Researcher: Which surface of the target does the binder cover? The target is the RsbT co-antagonist protein RsbRD N-terminal domain-containing protein from Desulfovibrionaceae, and the binder is a 75-residue minibinder.

Target sequence: MHLIDLLRENREAVLERWFDLIVKTYPGLSSMFLHKKHRWGNPVGTNIDGAIAGLFDELLKDEAGEDLAPLIDTVVRIRTVQDYSPSEAVAILIFIKHVVREQFAKQIDAGEVPVSEVLQFESRVDTMMLVAFDIYTKCRNQLFELRLEDFKRHFSGVLRKKGITVDYPKFE

Starting binder: MSLAERLEKKIERFQENFDEFIEFVKKKIKKIEDGDDDDEAIEEIPEGLEYFEKNFEYDIQEQKILLRELRELMQ

Predicted structure:
């Protein structure tokens, strides 16, 4: 029995459990605001729900990696803006490994799903986490540059009103 | 402490120090706007901004190097 086939057959159950772990782990994204049936009142949950569905589908493709970056970017940008923690910003990607192990524990323990297939899937998730870390780094750099530019312009504006000019490295 | 924990604490500490600097800048800007003493702020703020810019660039380069090393190990 192939792990990929089990993942496809159980897509909705896997995604539902994955979403549940994300919601439980991040209290600022409570289940009330992240319930997938309430899309009008929960825009953050809708974005995460769509992104993990896309990530899941990409993980099952033979040539995963081409379309992963935009999906990971969506997830990482939501978390990076809120938390700034690299572990929290990318931890959601680890949860799919736990879901797969949990959901198919009996089939894995019985030897019906080869351990080699589980290890191959988890290696693909690890690659996805490296891409997410790269995206986190870009997000952190962009946020820092925006904050720094805003303060440089505000301070220069205050000094100009007082007739003082300040030369900043990298002001522009 | 693991590599991930070390990186996380380094980022957190940088962020905390930068937030404290930003609050310091806000207080100084308000004093300047109110017409109070601004001689030290005029000099301290540009020096602090340069310090954080330089240290942030080093932090980002360190993260990029770590990512490259991890990719080489995982292939």

Modeller: Its two helices lie along the target's helical stretch from D126 to K162, reaching the loop beyond it and a patch around P86. The surface mixes hydrophobic residues, such as F133, F144, L148, F151 and F155, with polar ones, such as T137, R140 and K152. Every residue I number above 75 is the target's, and the rest are the binder's. These structures and outcomes are model predictions, so experiments might show different effects on binding.

Researcher: What happens with V25G in the first helix and L66I in the second?

Modeller: The pair is predicted to be helpful. V25 rests against F151, which glycine only grazes, but F21 and I29 now reach that ring, and F18 reaches L148. Removing the valine may let its neighbours settle closer. I66 gives up the leucine's contact with F133, and neither change can be credited alone. This design becomes the template, the best so far, on which new changes are made.

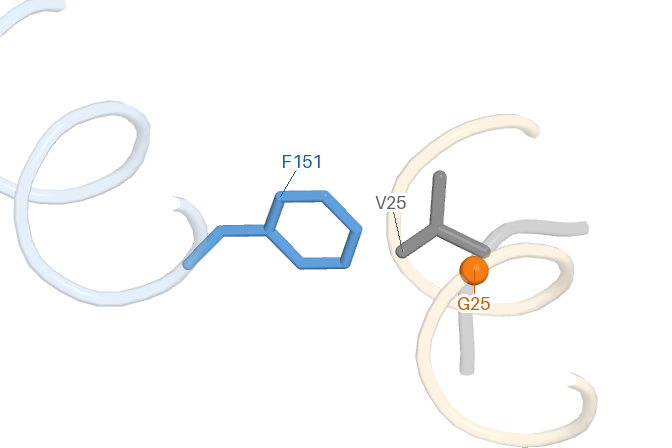
V25G beside target F151, with the old side chain in gray, the new one in orange and target residues in blue. Here and below, any dashes link polar atoms that lie close in one sampled model; the description keeps to bonds found in a majority of the models.

Researcher: What about F14M in the first helix, with I42P and F56M in the second?

Modeller: That design is predicted to be very harmful, with no reliable placement on the target. In the template, F14 and F56 both meet F144, and I42 lies against I164 and V166. Losing both rings could loosen the centre, and proline could distort the helix. The template stays.

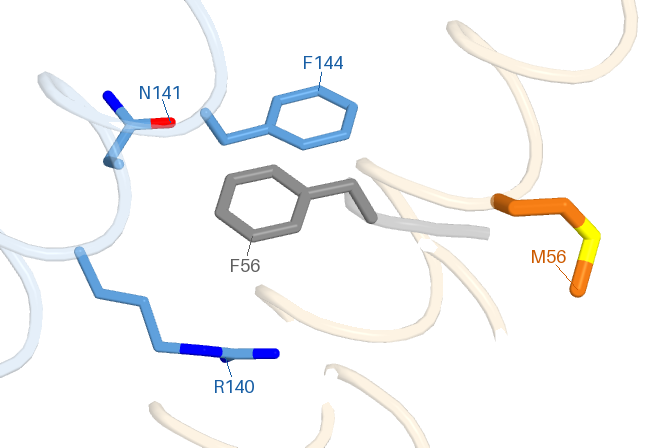
F56M laid onto the template's pose, with target R140, N141 and F144.

Researcher: And I22V with F52R, one in each helix?

Modeller: These too are predicted to be very harmful, and the binder's position becomes uncertain. I22 normally touches F151, and F52 touches F144. Valine shortens one hydrophobic side chain, while arginine brings charge to a spot where it may be hard to accommodate.

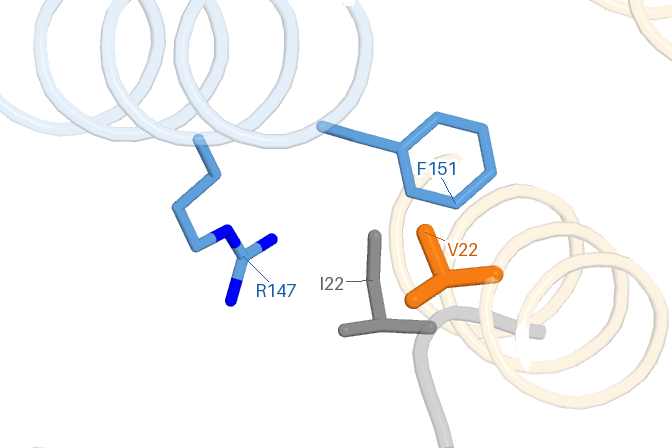
I22V near target R147 and F151.

Researcher: How do L49F and I60W fare in the second helix?

Modeller: Together they are predicted to be harmful. F49 keeps the leucine's contacts with L148, F151 and K152, but trades Y168 for F155 and F171. W60 adds K138 to the existing T137 contact. Meanwhile E53 loses its hydrogen bond to Y168, and F56 leaves N141, so the larger side chains may be displacing their neighbours.

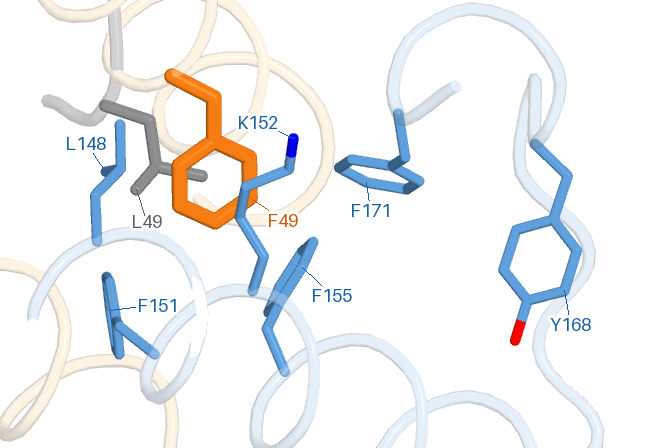
L49F among target L148, F151, K152, F155, Y168 and F171.

Researcher: What comes of P46I, E53W and I60Y, all in that same helix?

Modeller: The combination is predicted to be harmful. I46 holds F155 and V166 but loses the proline's contact with Y168. W53 still meets L148 and reaches F171, yet cannot reproduce the glutamate's salt bridge to K152 and drops the hydrogen bond to Y168. Y60 adds K138 to T137. The new aromatic contacts apparently fail to compensate.

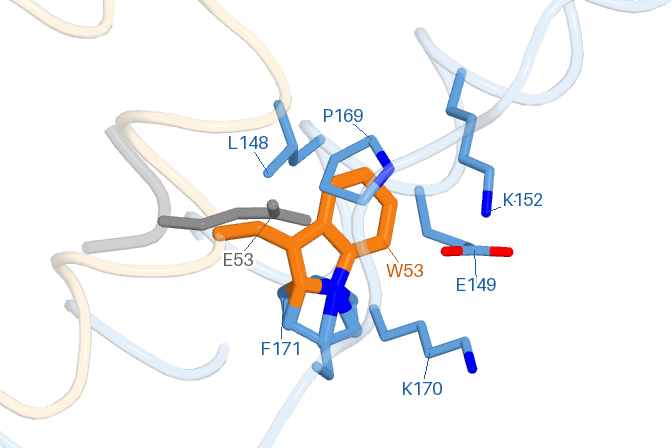
E53W, with the old binder laid onto the new pose, near target L148, K152 and F171.

Researcher: And P46K with I60S?

Modeller: This pairing is predicted to be harmful. K46 retains only F155, leaving V166 and Y168, and S60 no longer holds T137. The E53 bond to Y168 and the D59 salt bridge to R140 also disappear. Proline's compact ring may suit the target's loop better than a long, charged chain.

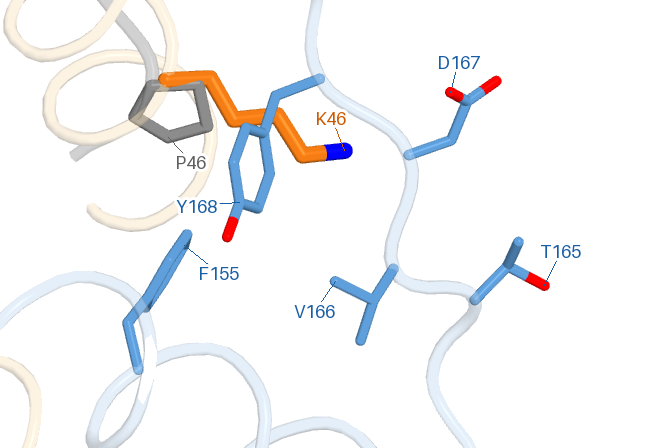
P46K beside target F155, V166 and Y168.

Researcher: What do F21W in the first helix and F52Q and Q63K in the second do?

Modeller: They are predicted to be harmless, roughly level with the template, which stays. W21 preserves the contact with F151. Q52 lets go of F144, suggesting that this contact is dispensable here. K63 still lies against T137 but donates its hydrogen bond to N141 instead.

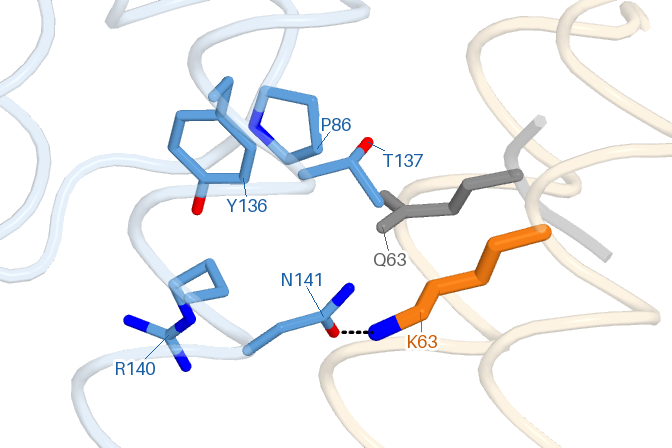
Q63K near target T137, R140 and N141.

Researcher: How about F21E and P46N, with G35A in the connecting loop?

Modeller: That set is predicted to be very harmful, and no dependable pose emerges. It puts a charge where F21 meets F151, and a polar amide where P46 meets F155, V166 and Y168. Both plausibly spoil hydrophobic packing. G35 only brushes K162, though alanine could restrict the loop.

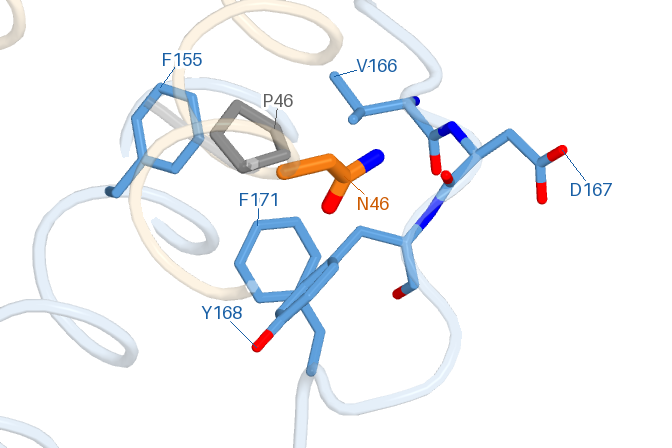
P46N laid onto the template's pose, with target F155, V166 and Y168.

Researcher: What about L49I and E53Q?

Modeller: These are predicted to be harmless, with no clear gain, so they are not kept. Isoleucine, the same size as leucine, retains L148, F151, K152 and Y168. Q53 keeps L148 and adds F171 while losing the bonds to K152 and Y168. Those bonds therefore seem nonessential, and may not explain the earlier setbacks.

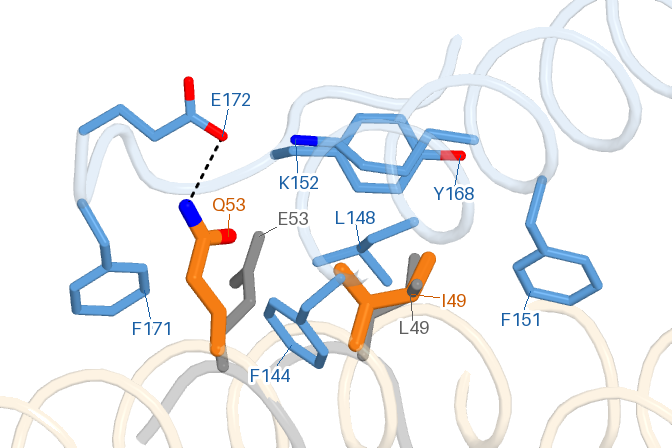
L49I and E53Q near target L148, F151, K152, Y168 and F171.

Researcher: And G25A together with F56L?

Modeller: The design is predicted to be harmful. A25 makes firmer contact with F151 than glycine does, but F21 loses that ring. L56 keeps F144 while giving up R140 and N141. Crowding at 25, reduced coverage at 56, or both could be responsible.

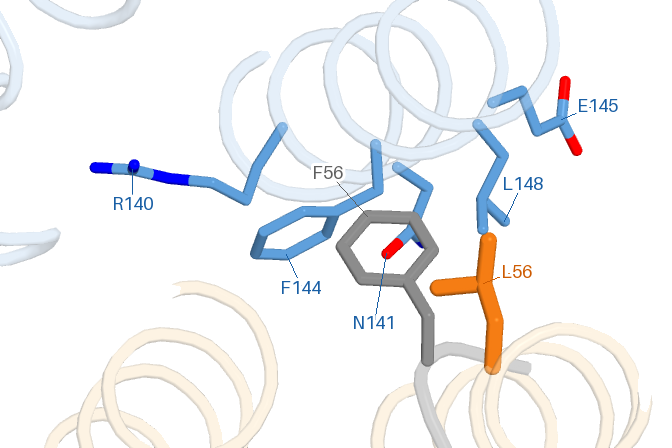
F56L near target R140, N141 and F144.

Researcher: What happens with I32F, late in the first helix, and F56D?

Modeller: These changes are predicted to be very harmful. F32 extends the isoleucine's V158 contact to L159, K162 and I164, though I42 loses I164. D56 keeps F144, loses R140 and N141, and places a negative charge near E145. Repulsion and the missing ring probably outweigh anything gained at 32.

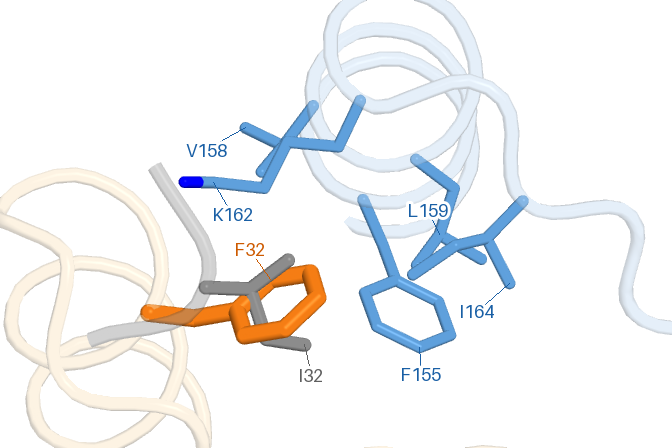
I32F among target F155, V158, L159, K162 and I164.

Researcher: How do I11F and F14M fare, early in the first helix?

Modeller: They are predicted to be helpful, and both enter the template. I11 touches P86 and R140, whereas F11 spreads across Y136, T137, R140 and F144. M14 maintains the F144 contact, and Q15 joins it. The broad ring at 11 plausibly fills this area better. F14M also belongs to an earlier design that loses its pose, so its partners seem to matter.

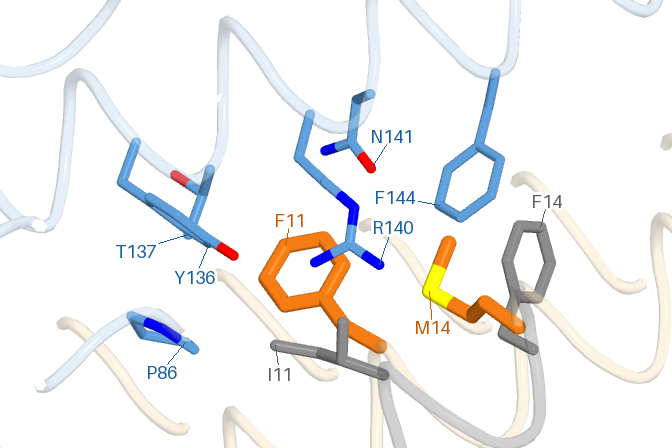
I11F and F14M near target P86, Y136, T137, R140 and F144.

Researcher: What about E8D and I29V in the first helix, with I42A in the second?

Modeller: This trio is predicted to be helpful and is carried into the template. E8 merely rests on S85 and P86, but the shorter D8 hydrogen-bonds to S87, including its backbone. V29 keeps F151, H154, F155 and V158, while A42 trades packing on I164 for glancing contacts. F11 also gains P86, and Q15 bonds to R140. Better anchoring around S87 is a plausible cause, though the changes are not separated.

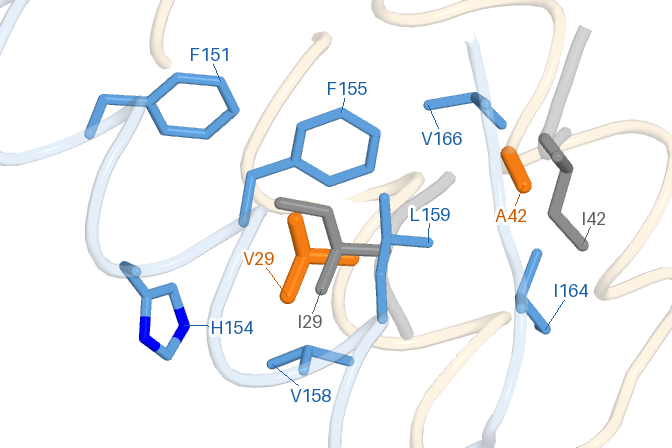
I29V and I42A near target F151, H154, F155, V158 and I164.

Researcher: And E53L with F56M?

Modeller: That pair is predicted to be very harmful. L53 abandons L148, K152 and Y168 for P169 and F171. M56 keeps F144 and reaches F171 but loses N141 and E145. F11 also comes away from F144, and P46 from F155, suggesting a disturbance across the interface.

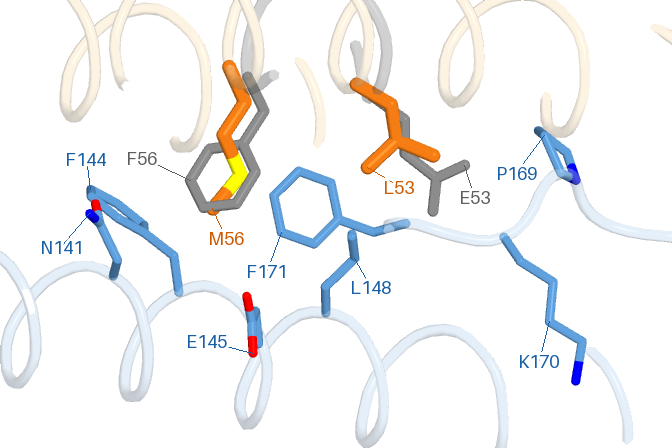
E53L and F56M near target N141, F144, E145, L148, P169 and F171.

Researcher: What do F18V and E33A do in the first helix?

Modeller: They are predicted to be harmless, and the template stands. V18 keeps F144 but no longer reaches R147 or L148. A33 loses V158 and retains the hydrogen bond to K162, which uses the backbone. D19 regains a salt bridge to R147, which may offset the lost packing.

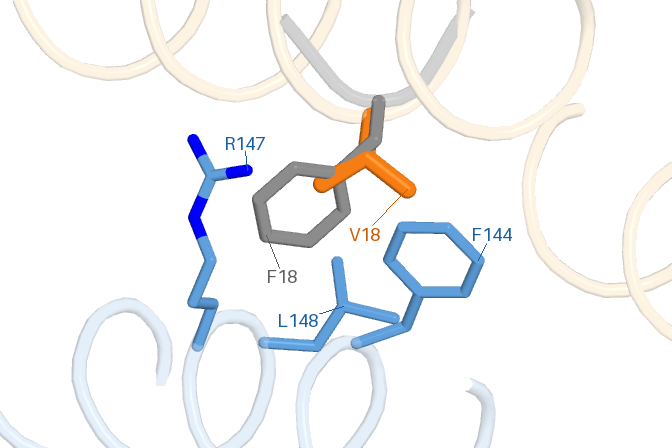
F18V near target F144, R147 and L148.

Researcher: And E33Y, with L67I late in the second helix?

Modeller: These are predicted to be harmless, about even with the template, and are not adopted. Y33 likewise loses V158 and keeps the backbone bond to K162, so this side chain seems to matter little. I67 stays on T137 and exchanges F133 for D134.

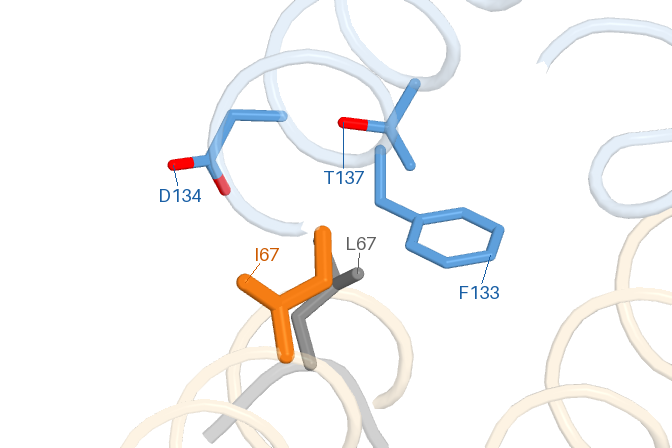
L67I near target F133, D134 and T137.

Researcher: With the changes all covered, which design is best?

Modeller: The one carrying E8D, I11F, F14M, V25G, I29V, I42A and L66I. It is predicted to be far better than the start, with a confidently modelled interface.

Final binder: MSLAERLDKKFERMQENFDEFIEFGKKKVKKIEDGDDDDEAAEEIPEGLEYFEKNFEYDIQEQKIILRELRELMQ

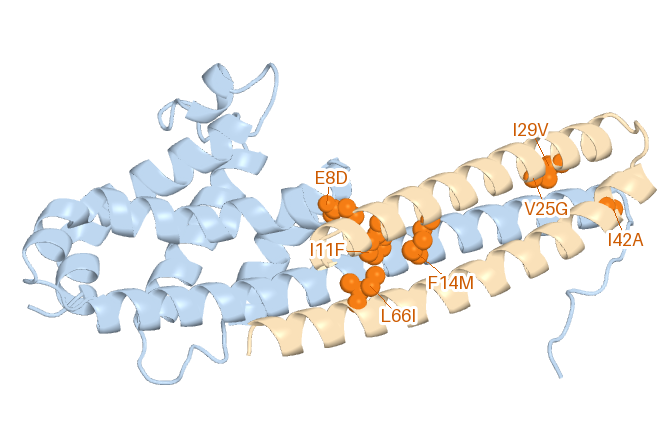
The final complex, with the target in pale blue, the binder in pale orange and side chains that differ from the start as orange spheres.

Researcher: What does this target want from a binder?

Modeller: The predictions favor hydrophobic coverage of F144, L148, F151 and F155, although changes always come in groups, so each preference is an inference. That means phenylalanine at binder positions 11 and 56, an aromatic ring at 21, leucine or isoleucine at 49, and proline at 46. Small residues suit 25, 29 and 42. Aspartate at 8 and glutamine at 15 supply hydrogen bonds to S87 and R140, and 53 does best as glutamate or glutamine. Positions 18, 33, 63 and 67 allow some variation.

The predictions argue against replacing F56, especially with an acid beside E145, and against charge at 21, 46 or 52. Designs with proline at 42, bulky hydrophobic residues at 53, or aromatics at 49 or 60 also fare worse, even when they add contacts.